User: The target is a bacterial glutathione S-transferase family protein: MKLYDNKMANSPRKVRMFMAEKNIDDIEMIEIDMMKGEHKTPEYRAIAPNSRIPALQLDDGTVIMESTAICRYLESLYPEPNLFGESPMEIASIEMWQARIYNELMIPLAMGFRHLHPAMSGLETQNKEYGEIQKNIGIKSLKYFNGVLSESKFVAGERYTFADIQMITTTDFFIGLNRLEIKDYPEIERHTALMSQRESFSA

The starting nanobody, numbered sequentially rather than by an antibody scheme, is: QLQLVESGGGLVQAGGSMRLSCAASGSLINSRIGWHRQAPGKQRELVAAIVMLFGDYDDSVKGRFTISRDNTKNTVYLQMNSLKVEDTAVYYCARGEHLNSRNYQYWGQGTQVTVSS

Where do they meet?

Expert: The binder's CDR1 lies by target residues K7, R13 and A203. CDR2 covers a hydrophobic patch that includes the target's M8, F113, F173 and L177, while CDR3 reaches its D172, E181 and F201. All structures and effects here come from a structure prediction model, so real binding may differ.

User: What does R102K do in the binder's CDR3?

Expert: R102 forms a salt bridge with the target's E181. Lysine is predicted to be tolerated, with no real gain. It keeps the bridge and rests against E181, so either positive side chain seems to serve. The start remains the incumbent, the best design so far, on which each step builds.

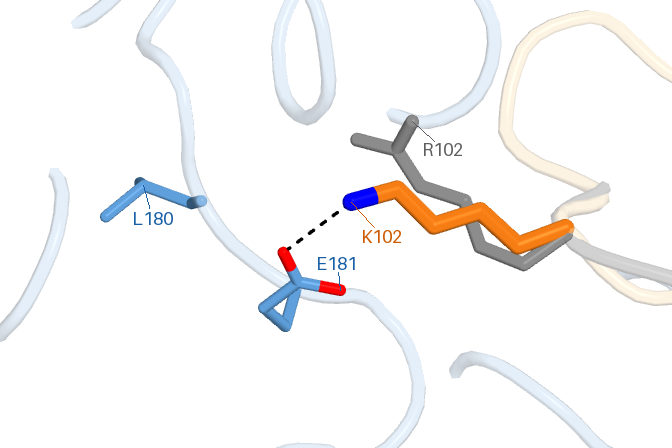
R102K beside target L180 and E181, with the old side chain gray, the new one orange and target residues blue. Here and below, any dashes link polar atoms that lie close in one sampled model; the description keeps to bonds found in a majority of the models.

User: And N30E, in CDR1?

Expert: N30 lies against the target's R13 and hydrogen-bonds to the backbone of A203. Glutamate is predicted to weaken binding, so N30 stays. The variant cannot be placed reliably, but a longer, charged side chain may fit that backbone contact poorly, even with an arginine nearby.

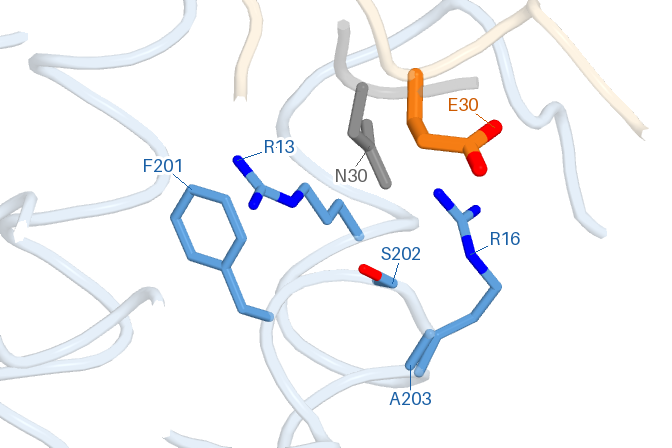
N30E near target R13, R16 and A203.

User: What about L53T with D56P, in CDR2?

Expert: L53 touches the target's M8 and M35, and D56 forms a salt bridge with its R179. The pair is expected to reduce affinity and is dropped. The binding geometry is uncertain. Threonine offers less hydrophobic surface, while proline removes a charge and constrains the backbone, so either could be responsible.

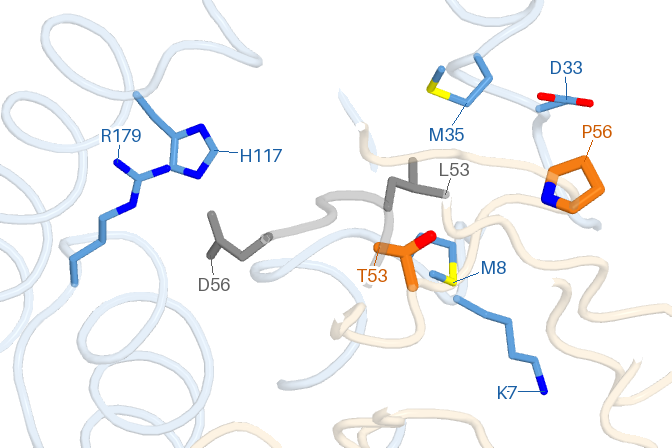
L53T and D56P laid onto the earlier design's pose, near target M8, M35 and R179.

User: How does L99I fare?

Expert: In CDR3, L99 sits against the target's D172 and F173, and its backbone hydrogen-bonds to D172. Predicted binding is reduced, and leucine stays. No dependable pose emerges, though isoleucine's branching next to the backbone may crowd this close approach.

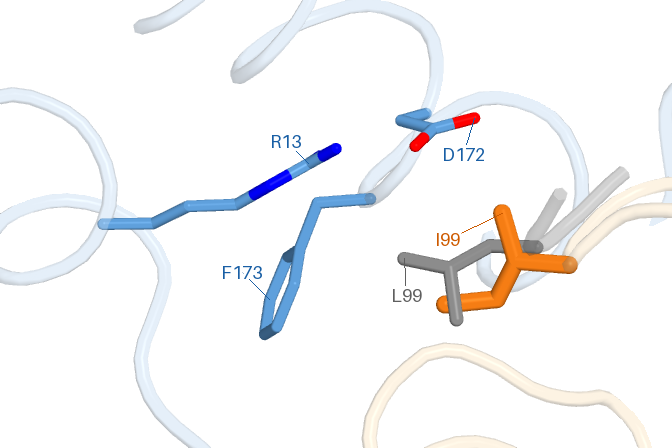
L99I among target R13, D172 and F173.

User: And its neighbor, with N100S?

Expert: N100 hydrogen-bonds to the target backbone at T171, D172 and G176, and touches D172, I175 and I182. Serine is predicted to strengthen binding and enters the incumbent. S100 contacts D172 and I182, bonding to D172 through its backbone. The binder's H98 also gains a hydrogen bond to D172, and R102 settles against target E181. A smaller residue may let the whole loop seat better.

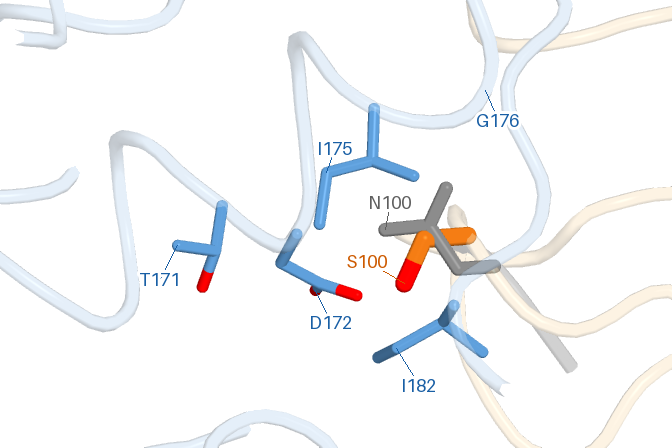
N100S beside target T171, D172, G176 and I182.

User: What happens with S100V?

Expert: This replaces the serine lying against target D172 and I182. Valine is predicted to be severely damaging, so S100 is retained. There is no trustworthy pose to inspect, but a branched, nonpolar side chain probably suits this tight, partly polar spot badly.

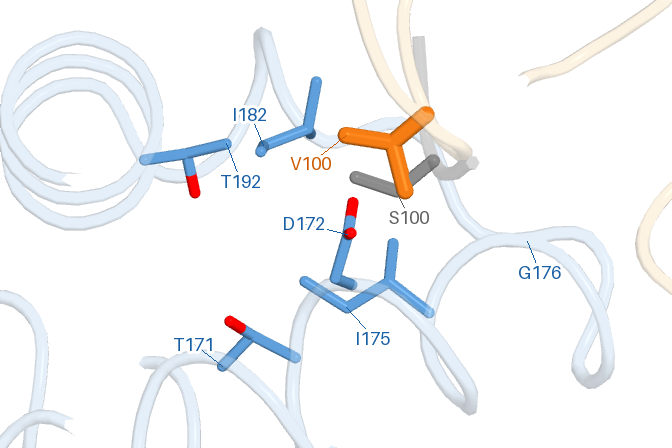
S100V near target D172, I175 and I182.

User: What about H98S, also in CDR3?

Expert: H98 hydrogen-bonds to the target's D172 and leans on T192 and F201. Predicted binding is essentially unchanged, and the incumbent keeps histidine. Serine preserves the D172 bond and the F201 contact while losing T192, which suggests the ring is dispensable.

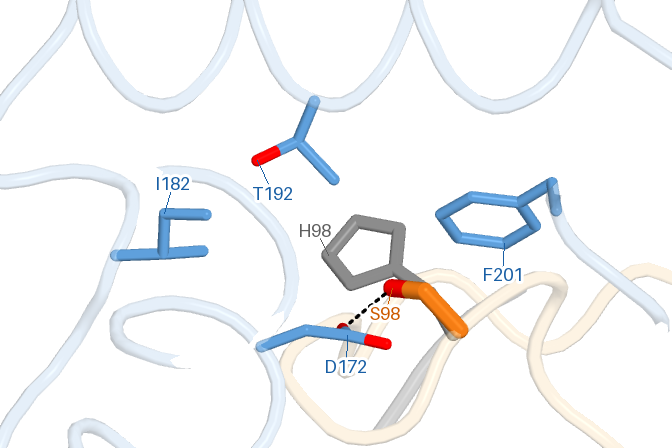
H98S with target D172, T192 and F201.

User: And S31Y, in CDR1?

Expert: S31 has no consistent contact with the target. Tyrosine is expected to enhance affinity and is carried forward with S100. Y31 hydrogen-bonds to the target's S202, apparently spanning a gap that serine is too short to cross.

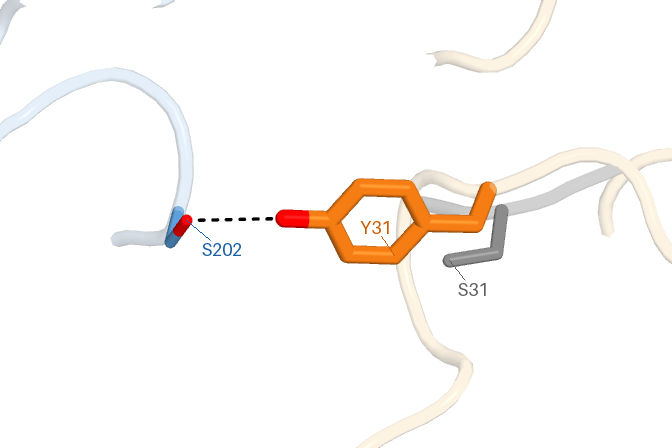
S31Y beside target S202.

User: What if L53A and H98N come together?

Expert: L53 meets target M8 and M35, while H98 bonds to D172 and now touches I182, T192 and F201. The pair is predicted to be tolerated, without displacing the incumbent. A53 only grazes M8, and N98 keeps T192 and F201 but lacks the D172 bond. The thinner contacts do not explain the level outcome, though neither original side chain appears essential.

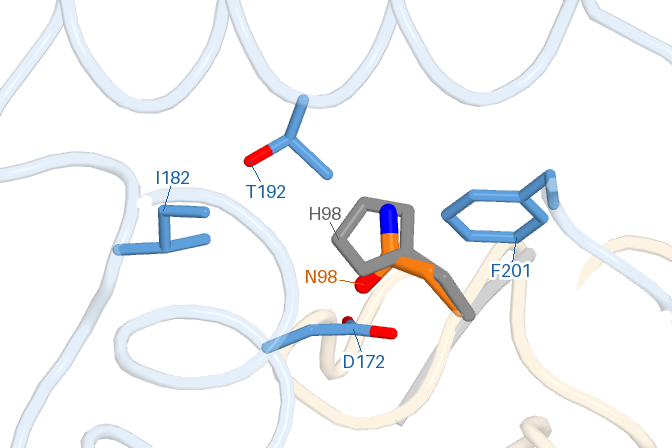
H98N near target D172, T192 and F201.

User: What does I29D do?

Expert: I29, in CDR1, rests against the target's K7. The substitution is predicted to weaken binding and is left out. D29 merely brushes K7 and M8, forming no salt bridge. Elsewhere, binder S100 gains a hydrogen bond to target D172 and loses touch with I175. Nonpolar contact with the lysine's chain seems more useful here than an opposite charge.

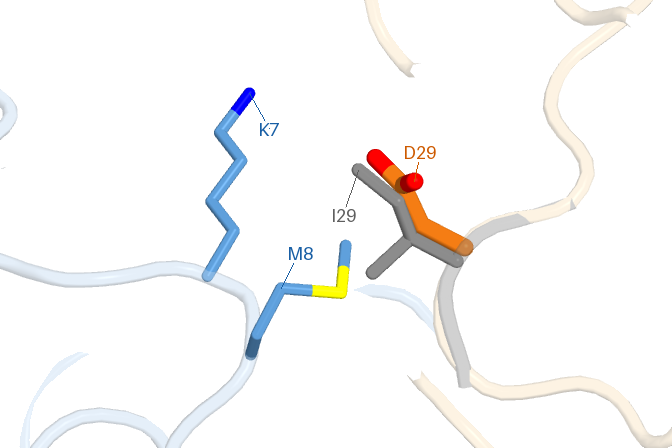
I29D next to target K7 and M8.

User: And M52R with S100R?

Expert: M52, in CDR2, contacts target M8 and F173, and the incumbent's S100 lies against D172, I175 and I182. Predicted binding is sharply reduced, so neither is adopted. The complex cannot be modelled with confidence. Long, charged side chains may be hard to accommodate at both sites, but their effects cannot be separated.

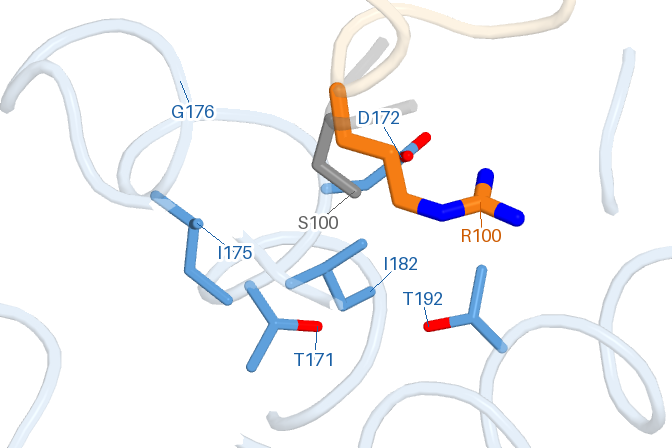
S100R among target D172, I175 and I182.

User: How about M52V with H98Q?

Expert: M52 again starts against target M8 and F173, and H98 against D172, I182, T192 and F201. This step is predicted to be damaging, and the incumbent stands. V52 keeps both partners, while Q98 loses I182 and touches D172 without hydrogen-bonding. Contacts also shift at binder I29, F54 and S100. Since the N98 variant loses that bond at no apparent cost, the contacts give no clear explanation.

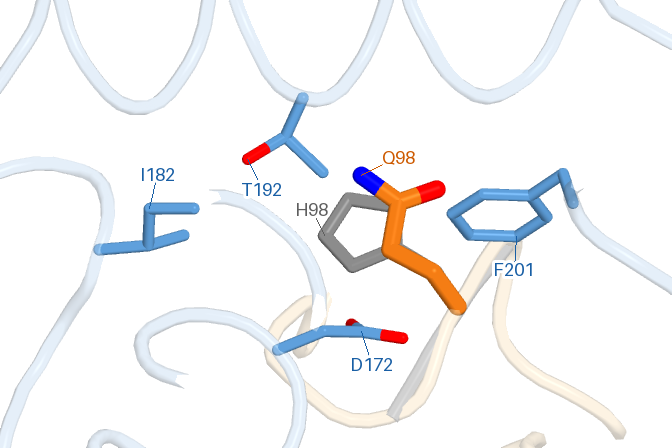
H98Q with target D172, I182, T192 and F201.

User: What about I29D with M52W?

Expert: I29 touches the target's K7, and M52 its M8 and F173. The combination is expected to reduce affinity and is set aside. D29 stays against K7. W52 keeps methionine's partners, bonds to the M8 backbone and reaches F113 and L177, while binder F54 trades L177 for target H117 and A119. I29D is unfavorable alone, so tryptophan may not be at fault, but its extra contacts do not rescue the pair.

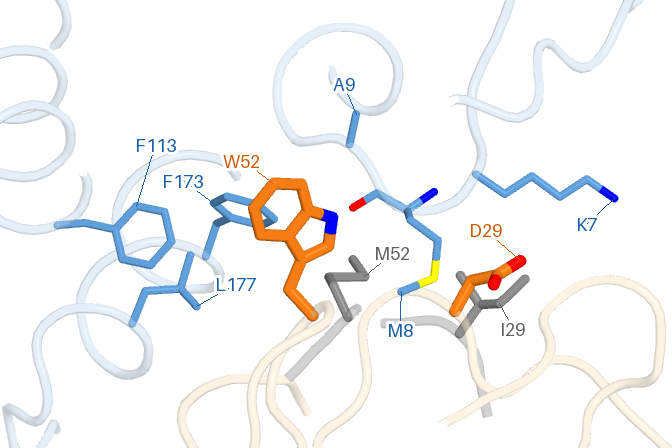
M52W and I29D near target K7, M8, F113, F173 and L177.

User: And M52G with H98S?

Expert: These replace the methionine against target M8 and F173 and the histidine bonded to D172. Together they are predicted to be advantageous, and both join the incumbent. G52 scarcely reaches M8, while S98 keeps the D172 bond and F201 contact. Binder I29 now meets target M8, Y31 meets F201, and S100 adds a bond to D172 while leaving I175. Less bulk may let the loops settle differently. H98S alone is neutral in an earlier background, which hints at a role for glycine without isolating it.

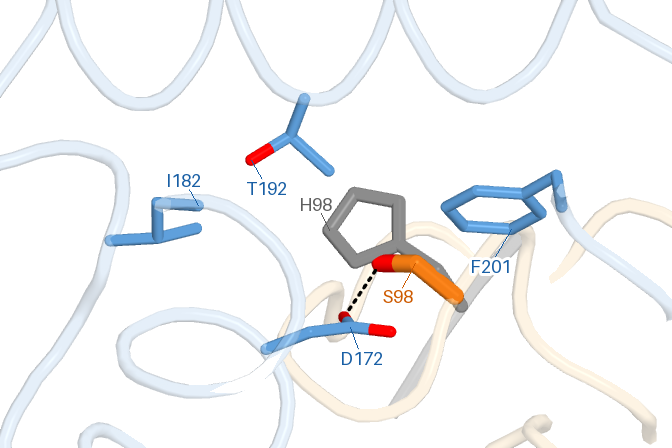
H98S beside target D172, I182, T192 and F201.

User: What do E97G and N103E do in CDR3?

Expert: E97 only skims the target's F201, and N103 has no stable partner. Predicted binding is about unchanged, so the incumbent holds. G97 still skims F201, and E103 forms a salt bridge with target K183. That bridge may be too exposed to add much, or glycine may offset it.

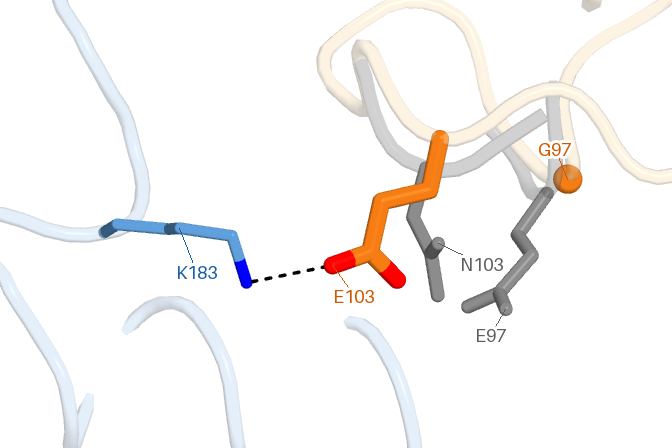
N103E and E97G with target K183.

User: And V51M with D56N, in CDR2?

Expert: V51 touches the target's L177, and D56 pairs with its R179. These substitutions are predicted to weaken binding and are not kept. M51 contacts target G176 and L177, while N56 hydrogen-bonds to H117 and the G176 backbone. Losing the salt bridge is a plausible cause, though methionine's bulk could also matter.

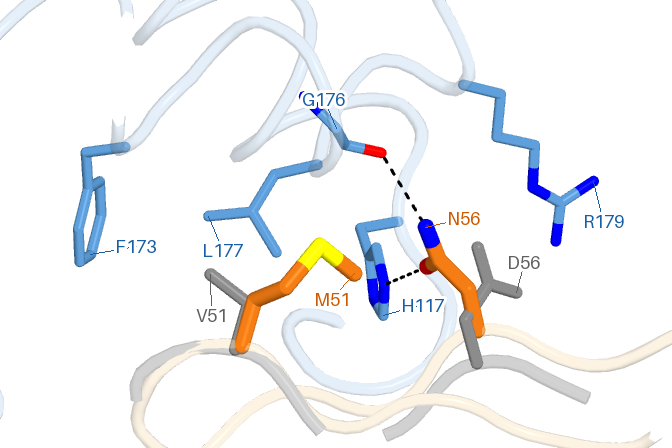
D56N and V51M near target H117, G176, L177 and R179.

User: Which design is best overall?

Expert: It carries S31Y, M52G, H98S and N100S: QLQLVESGGGLVQAGGSMRLSCAASGSLINYRIGWHRQAPGKQRELVAAIVGLFGDYDDSVKGRFTISRDNTKNTVYLQMNSLKVEDTAVYYCARGESLSSRNYQYWGQGTQVTVSS

Its predicted binding is greatly improved over the start, and its interface is modelled with moderate confidence.

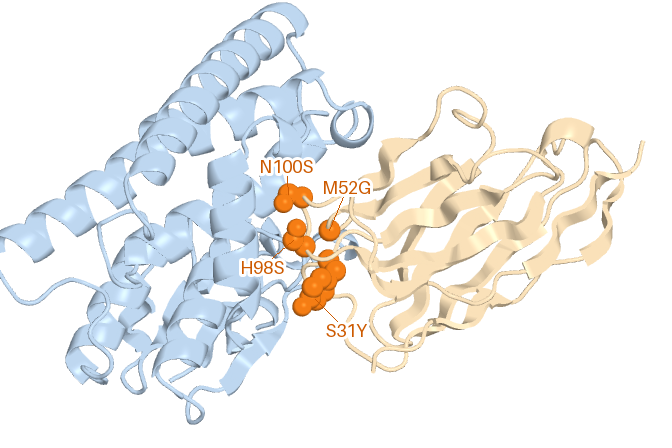
The whole final complex, with the target pale blue, the binder pale orange and side chains that differ from the start as orange spheres.

User: So what does this target want from a binder?

Expert: The predictions favor a CDR3 fitted closely around the target's D172, with leucine at binder position 99, a small serine at 100, and a polar residue such as serine at 98. Arginine or lysine at 102 pairs with target E181.

In CDR1, they favor hydrophobic I29 against target K7 and M8, N30 by R13 and A203, and a tyrosine at 31 that can reach F201 or S202. In CDR2, V51, L53 and F54 cover the hydrophobic patch and acidic D56 faces target R179. Glycine is favored at 52, at least alongside S98.

They argue against acids at 29 or 30, isoleucine at 99 and especially valine at 100. Arginines at 52 and 100 and removal of the charge at 56 also look unfavorable, though only paired substitutions support this. Overall, how the loops fit together appears to matter more than how many contacts one side chain makes.